Q: My starting design is a nanobody against a sulfotransferase domain-containing protein from Reichenbachiella sp. 5M10.

Target: MKKTRKHKKKTFVIGLNKTGTTTIEHALNEFGFVLGDQVIAQRLTDQLLKSKTILRLYCLTGEAFQDVPFSLPDFYKTLDSLYPDSKFILSIRDNPDQWFKSLVSFHSKLWGNGHTPSYHQLKELNWIRRGYALRILQKSYGEKLYDSTTYKEVYERHIEEVTNHFKNAPEKLLIINVSERDSYKQLCDFLGEVPLRETFKWKNKTSNTTAWQKHR

Binder: QVQLVESGGGLVQAGGSLRLSCAASGADLISYLVTWFRQAPGKEREFVAAVYMFNGRTTYLPSVKGRFTISRDNAKNTVYLQMSSLKPEDTAVYYCGGKRIVSGADESAYSYWGQGTQVTVSS

This is the structural model for those sequences.
């Protein structure tokens, strides 16, 4: 079997942070995709955004990519232009409120000592580099940190713009909510992979699906 | 503003077939879930079938699965419900509703509704 042909095809996970990208990453790893080094990608964020040459060199090191910069709004356009034969996975949550609450909860634990992180905490935070988290939040969502209206507008706009971008090539895009019952099967079908189980391995659940929005 | 218009209802004998249409105007529904509901007199509105306009993925009420087929035509901005093997209990007003895929799961998330089309199945 010619595995080298699969190495020429890229898979980009382009959902915003806290949309289940880790669940998707674990599944890609189980299918044997060579994952891009996320720490290196984050350290090179500015160079990857600015230089198509550096982006191509980085992407030679893997088959599947997620997190920053691949999760930033608008970057999927550059990726699609450079890698027109690639597949794109747009992960989503149940609704913008759920997504926003998940984002704030996660960042509060990581960076805010149990509270919504302040500008000062983010500016002084030395993760990846000093002020990197602040810079990425402002690049993604604007200067009003953790503003519910602004963040949810960016989330909604990203989903609608990605959907519109791929509307004439629907086979290139999977829109997936990992908490839906059939989502693992959707991912396997999209990637052409044989399912290893019925659902995502680390997903237990029973979840917050409404009575008439069931996975099956 | 999106407007949804249902058509194709009518009177049909049990065992017969009908094809309902839900035509959208005013905006492209590519990022929407479009759903058929039905409501019989004196009963609550009931989910029948849904289709994601982007990729054609479908879901069905179990009692209609195998008899009804939902489909879409993005070029015409239209959703169809092909109903076969119709039974008297399928008699209802059929409505289509449109929901942005970002908006959440419940009925209150549907932003657009048609006025409905009557389906009557005689025994």
């Amino acid at each position: 079997m010619k595995k080298t042909r699969k190495h020429k095809k890229k898979t980009f996970v382009i959902g915003l942070n806290k949309t289940g990208t880790t669940t998707i990453e674990h599944a890609l790893n189980e299918f044997g995709f060579v994952l891009g080094d996320q720490v290196i990608a984050q350290r090179l964020t500015d160079q990857l955004l600015k230089s198509k040459t550096i982006l191509r060199l980085y992407c030679l090191t893997g088959e599947a990519f997620q997190d920053v910069p691949f999760s930033l709004p608008d970057f999927y356009k550059t990726l699609d232009s450079l890698y027109p034969d690639s597949k794109f996975i747009l992960s989503i949550r149940d609704n913008p409120d759920q997504w926003f609450k998940s984002l704030v909860s996660f960042h509060s634990k990581l960076w805010g000592n149990g509270h919504t992180p302040s500008y000062h905490q983010l500016k002084e935070l030395n993760w990846i580099r000093r002020g990197y988290a602040l810079r990425i939040l402002q690049k993604s969502y604007g200067e009003k940190l953790y503003d519910s209206t602004t963040y949810k507008e960016v989330y909604e706009r990203h989903i609608e713009e990605v959907t519109n971008h791929f509307k004439n090539a629907p086979e290139k895009l999977l829109i997936i909510n990992v908490s839906e019952r059939d989502s693992y099967k959707q991912l396997c079908d999209f990637l052409g992979e044989v399912p290893l189980r019925e659902t995502f391995k680390w997903k237990n659940k029973t979840s917050n699906t409404t009575a008439w929005q069931k996975h099956r | 503003q999106v407007q949804l218009v249902e058509s194709g209802g009518g009177l049909v004998q049990a065992g017969g077939s009908l094809r309902l249409s839900c035509a959208a105007s005013g905006a492209d529904l590519i990022s929407y879930l479009v759903t058929w509901f039905r409501q019989a007199p004196g009963k609550e509105r009931e989910f029948v079938a849904a289709v994601y306009m982007f990729n054609g993925r479908t879901t069905y009420l179990p009692s209609v699965k195998g008899r009804f087929t939902i489909s879409r035509d993005n070029a015409k901005n239209t959703v169809y419900l092909q109903m076969s093997s119709l039974k008297p209990e399928d008699t209802a007003v059929y409505y289509c509703g449109g929901k942005r895929i970002v908006s959440g799961a419940d009925e209150s998330a549907y932003s657009y509704w048609g006025q409905g089309t009557q389906v009557t199945v005689s025994s």

How does it sit?

A: Numbering each chain sequentially, the binder's Ile30, Phe54, Ile101 and Val102 cover a patch around target Ile159, Thr163 and Ile175. Salt bridges join binder Asp28 to target Lys167, Arg57 to Glu180 and Asp182, and Arg100 to Glu156 and Glu160. Framework Phe37 and Phe47 meet target Trp212. All structures and binding changes here are computed predictions, not observations.

Q: Is the F54L, R100L mutant an improvement?

A: Phe54 in CDR2 lies against target Thr163, Phe166, Pro170, Leu173 and Ile175, while Arg100 in CDR3 pairs with target Glu156 and Glu160. No, it is predicted to be a large step backward. No reliable pose emerges. Losing the charge pairing may matter, but the replacements cannot be separated.

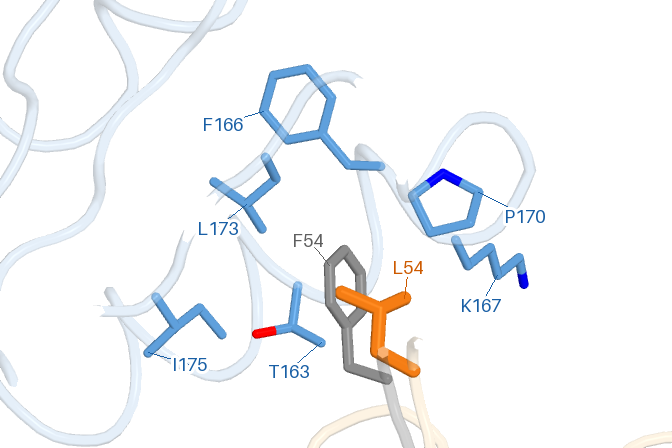
F54L, with the old side chain gray, the new one orange, and target residues including Phe166 and Leu173 blue. Here and below, any dashes link polar atoms that lie close in one sampled model; the description keeps to bonds found in a majority of the models.

Q: Should I expect V102A to boost binding?

A: Val102 in CDR3 touches target Glu156 and Ile159. Yes, a boost is predicted, making this the best design so far. Alanine meets target Ile92 and Tyr155, and binder Gly104 gains a backbone hydrogen bond to target Asp94, although Arg57 loses target Asp182. The smaller side chain may let the loop settle closer.

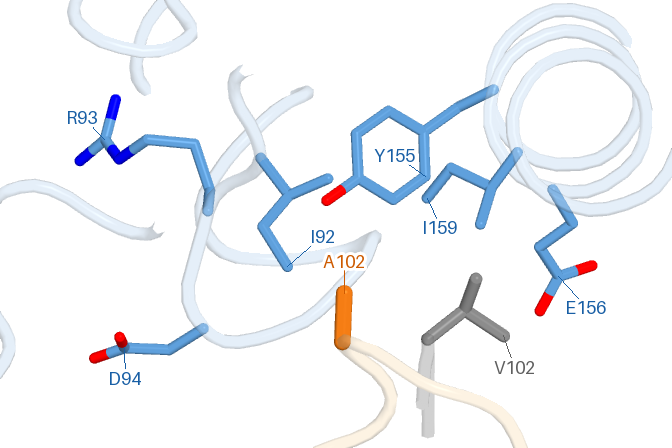
V102A beside target Ile92, Tyr155, Glu156 and Ile159.

Q: Suppose I30Y and G104K are added. What happens?

A: Ile30 in CDR1 rests on target Lys167, and Gly104 makes that backbone bond. Predicted binding weakens sharply. The binder has no convincing placement, perhaps because either larger side chain crowds the interface.

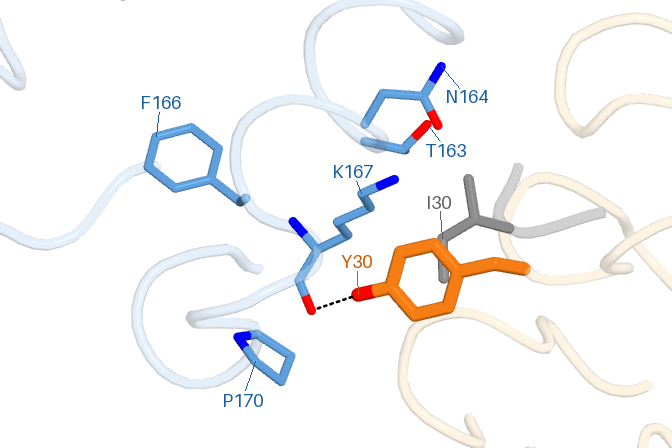
I30Y near target Thr163, Lys167 and Pro170.

Q: Is I30Q with G104H worth it?

A: The old residues make the same contacts with target Lys167 and Asp94. Probably not; binding is predicted to fall steeply. Again the pose is uncertain. Both mutants put bulk at binder position 104, a possible cause that neither isolates.

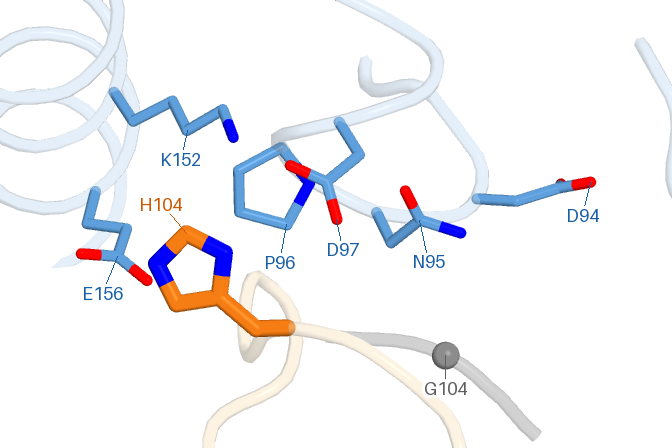
G104H laid onto the earlier pose, near target Asp94, Asn95 and Pro96.

Q: Can D28L with I101F be regarded as beneficial?

A: Asp28 in CDR1 pairs with target Lys167, and Ile101 in CDR3 sits on target Ile159 and Ile175. No, the pair is modelled as highly detrimental. Without a dependable pose, the lost charge and an oversized ring both remain plausible causes.

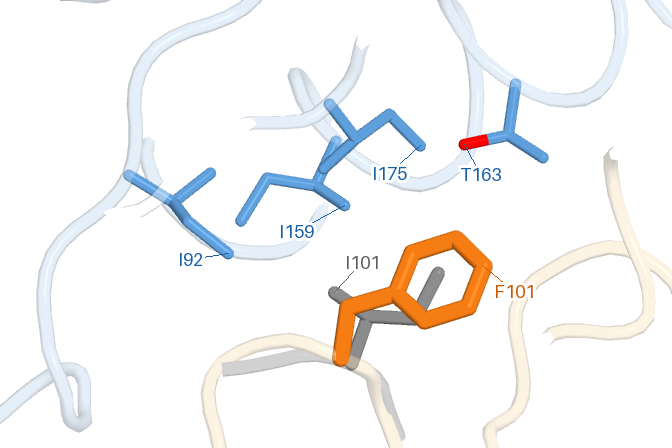
I101F among target Ile92, Ile159, Thr163 and Ile175.

Q: Does F54I alone improve on the best design so far?

A: Phe54 still spans the target patch from Thr163 to Ile175. No, it is a predicted step backward. Isoleucine reaches only target Thr163, Lys167 and Pro170. The binder shifts, Ala102 trades target Ile92 for Glu156 and Ile159, and Gly104 loses its bond. That rearrangement may be the cost here.

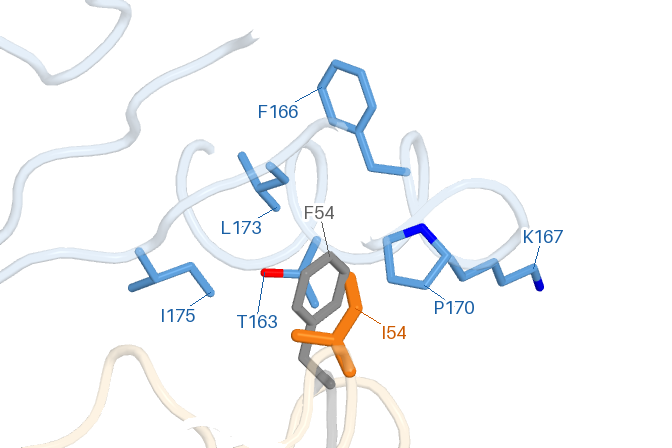
F54I beside target Thr163, Lys167 and Pro170.

Q: Should I expect a boost from S31T?

A: Ser31 in CDR1 touches target Glu160 and Thr163. No, expect a decline. Threonine keeps those neighbours, but the pose moves, separating Asp28 from target Lys167 and Ala102 from target Ile92, apparently without compensation.

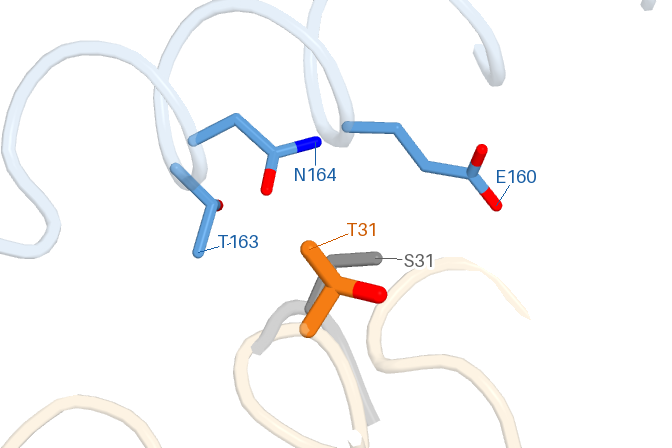
S31T beside target Glu160, Thr163 and Asn164.

Q: What would happen with A102P?

A: Ala102 nestles against target Ile92 and Tyr155. Binding is predicted to weaken greatly, with no settled pose. Proline's ring restricts the backbone and may distort CDR3.

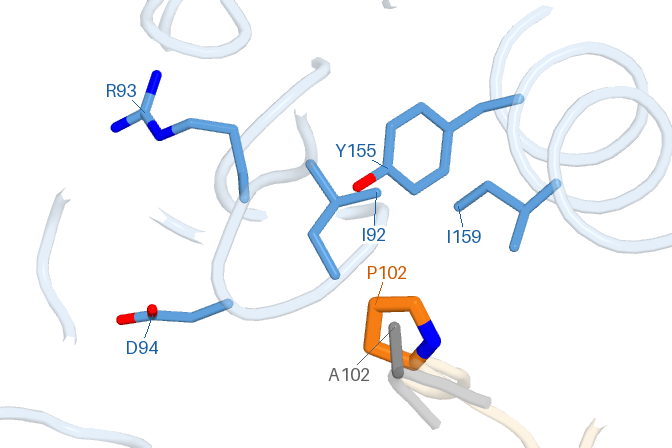
A102P near target Ile92, Asp94 and Tyr155.

Q: I'm thinking about Y52R. Worth it?

A: Tyr52 in CDR2 only grazes target Glu180. Not for binding; little change is predicted, so it is not kept. Arginine hydrogen-bonds to the backbone of target Ile175, a gain perhaps offset by Ala102 leaving target Ile92.

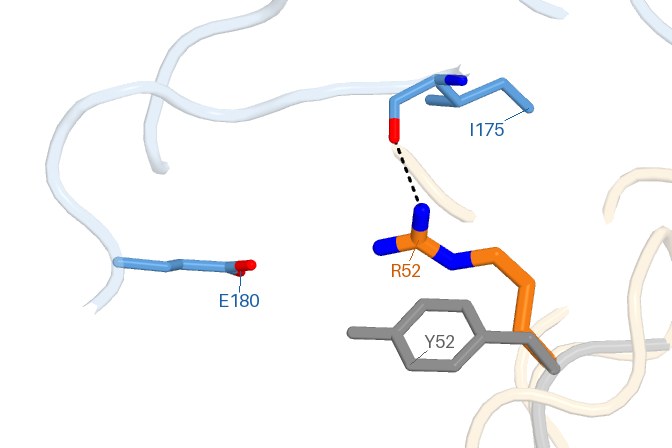
Y52R near target Ile175 and Glu180.

Q: Would S31T together with L33V be beneficial?

A: Ser31 lies on target Glu160 and Thr163, while Leu33, also in CDR1, has no lasting target contact. Yes, a benefit is predicted, and both join V102A in the best design so far. Thr31 now hydrogen-bonds to target Glu160. The pose shifts, moving Ala102 from target Ile92 to Glu156 and Ile159, and the binder loses its Asp28 salt bridge and Gly104 bond. Since S31T alone fares worse, Val33 may help indirectly by positioning the loop.

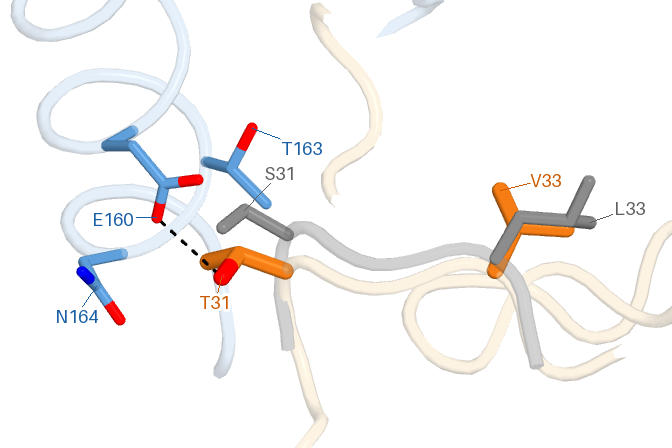
S31T and L33V, with target Glu160, Thr163 and Asn164.

Q: Is T31N with R57H an improvement on that?

A: Thr31 bonds to target Glu160 and touches Thr163; Arg57 in CDR2 pairs with target Glu180 and leans on Gln186. No, it is a large predicted step backward. Asn31 keeps only target Thr163, and His57 hydrogen-bonds to target Gln186 but makes no salt bridge. Binder Ile30 and Phe54 leave target Lys167, though Gly104 regains its bond. Losing either acidic partner could explain the drop.

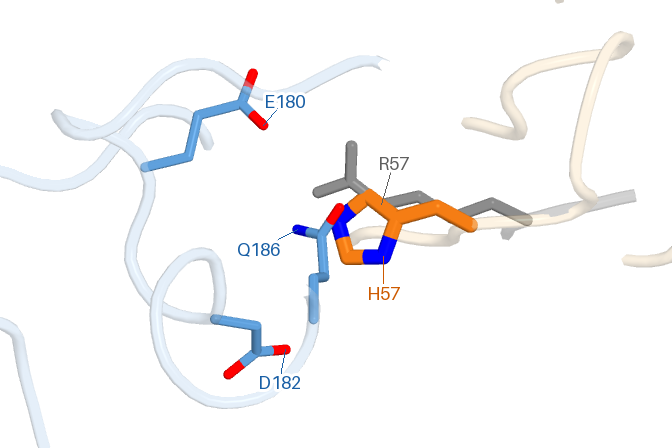
R57H near target Glu180, Asp182 and Gln186.

Q: Should I expect F54I with G104S to boost binding?

A: Phe54 covers its broad target patch, including Lys167, and Gly104 now only brushes target Asp94 and Asn95. No, expect about the same binding, so neither is kept. Ile54 touches just target Thr163 and Lys167, Ser104 stays peripheral, and Ile30 loses its contact. The ring may be dispensable in this pose.

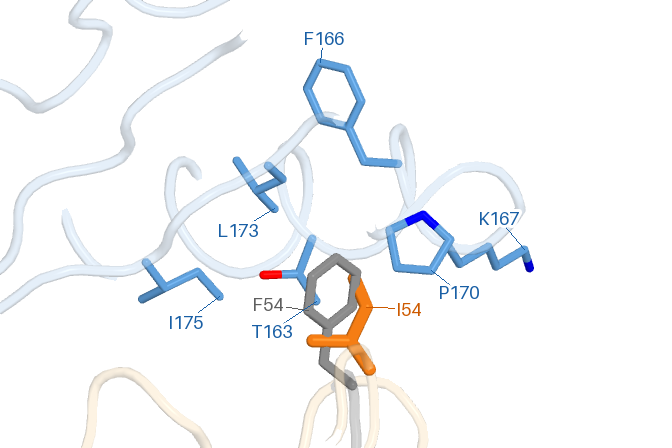
F54I near target Thr163, Phe166 and Lys167.

Q: Suppose F54V and A102P are introduced. What then?

A: Phe54 has that same patch, and Ala102 rests on target Glu156 and Ile159. Modelled binding drops sharply, and no clear pose forms. Proline is suspect, given its effect alone, but valine may contribute.

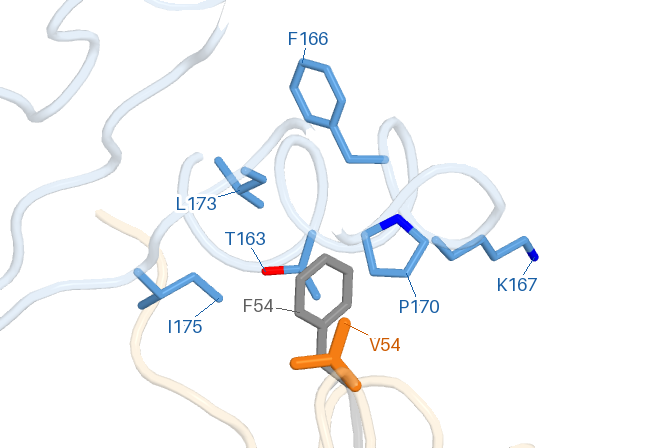
F54V laid onto the earlier pose, near target Thr163, Phe166 and Lys167.

Q: Is I30V with F54I worth trying?

A: Ile30 touches target Lys167, and Phe54 stretches from target Thr163 to Ile175. Probably, yes. A gain is predicted, and both enter the best design so far. Val30 keeps target Lys167, while Ile54 meets only target Thr163 and Lys167. These contacts do not explain the gain, though the two smaller side chains may fit together better.

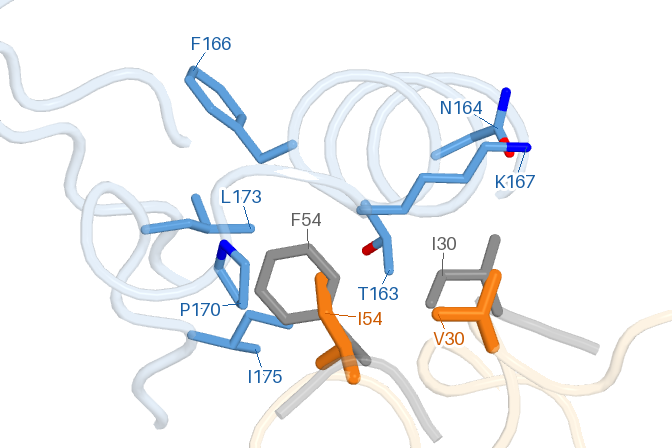
F54I and I30V around target Thr163 and Lys167.

Q: Can T31V with A105T be considered beneficial?

A: Thr31 bonds to target Glu160 and touches Thr163 and Asn164; Ala105 in CDR3 meets target Ala211. No, it is predicted to be detrimental. Val31 stays against target Glu160 and Thr163 but has no hydroxyl for the bond, and Thr105 merely skims target Asp94. Either loss could be responsible.

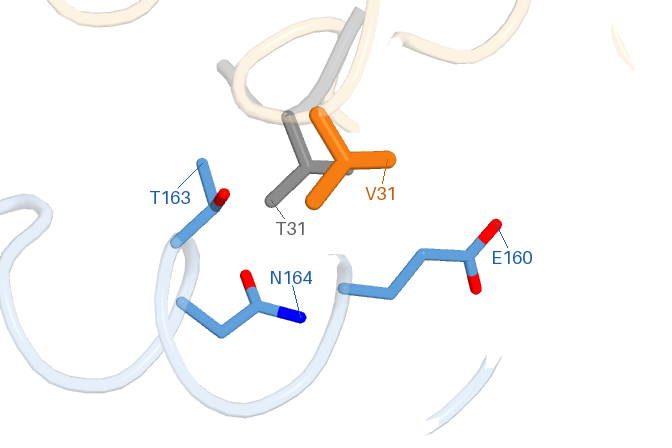
T31V beside target Glu160, Thr163 and Asn164.

Q: Is Y110I an improvement?

A: Tyr110 in CDR3, initially against target Trp212, has no persistent contact at this stage. No, it is a predicted step backward. Isoleucine has none either, so contacts give no explanation, but the pose shifts. Tyrosine may support the loop's shape.

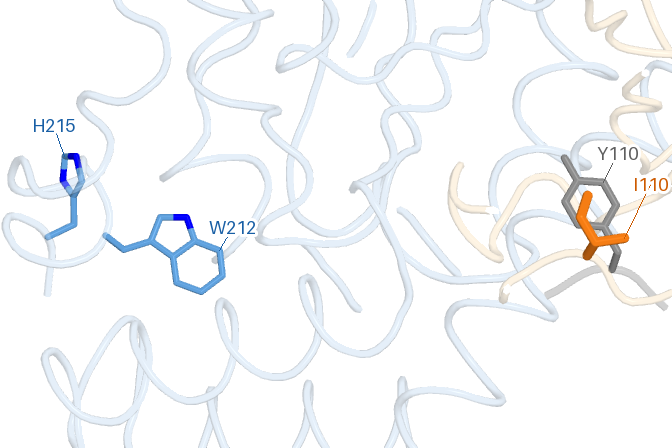
Y110I with target Trp212 and His215.

Q: Should I expect a boost from A102L?

A: Ala102 sits against target Glu156 and Ile159. No, expect a steep decline. No trustworthy pose results, probably because leucine is too large to fit against this helix, consistent with alanine outdoing valine.

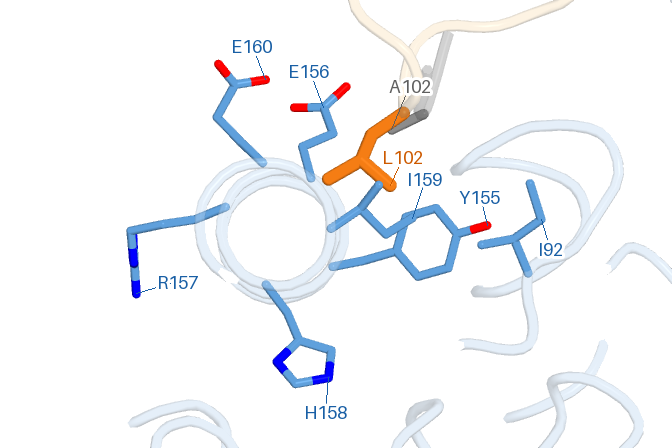
A102L laid onto the earlier pose, near target Tyr155, Glu156 and Ile159.

Q: What would R100N do?

A: Arg100 forms a salt bridge with target Glu160. Binding is predicted to weaken greatly, and the binder's placement becomes uncertain. Short, neutral asparagine probably cannot replace arginine's reach and charge.

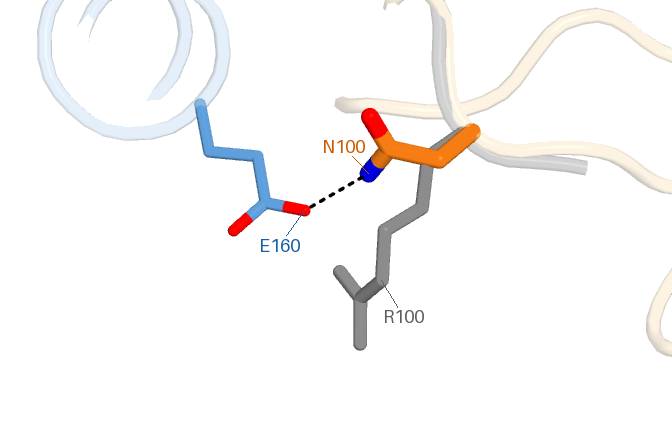
R100N beside target Glu160.

Q: Which design is best overall?

A: The one carrying I30V, S31T, L33V, F54I and V102A. It is predicted to bind far better than the start, with moderate confidence in the modelled interface.

Final binder: QVQLVESGGGLVQAGGSLRLSCAASGADLVTYVVTWFRQAPGKEREFVAAVYMINGRTTYLPSVKGRFTISRDNAKNTVYLQMSSLKPEDTAVYYCGGKRIASGADESAYSYWGQGTQVTVSS

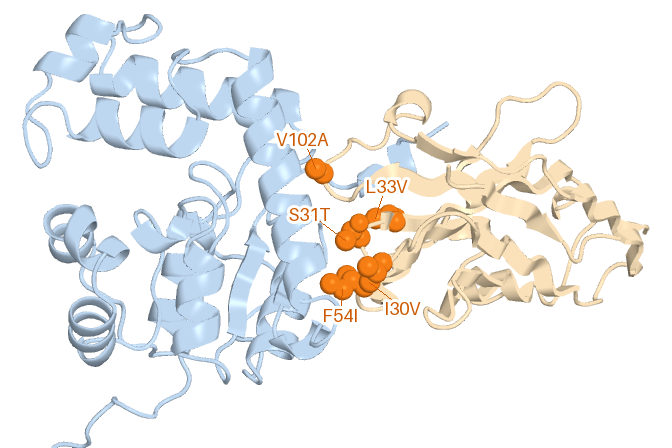
The final complex, with the target pale blue, the binder pale orange, and side chains that differ from the start as orange spheres.

Q: So what does this target want from a binder?

A: The predictions favor a close fit along the target helix bearing Glu156, Ile159, Glu160 and Thr163. In the binder, that means positively charged Arg100 facing target Glu160, small Ala102, aliphatic Ile101, and a hydroxyl from Thr31 when accompanied by Val33. Compact Val30 and Ile54 are favored together near target Lys167, while Arg57 pairs with target Glu180 and Asp182, and the framework phenylalanines cover target Trp212 and His215.

They disfavor proline or larger side chains at binder position 102, removing Arg100's charge, and isoleucine at 110. Bulk at 30, 101 or 104 and histidine at 57 also look risky, though that evidence comes only from paired replacements.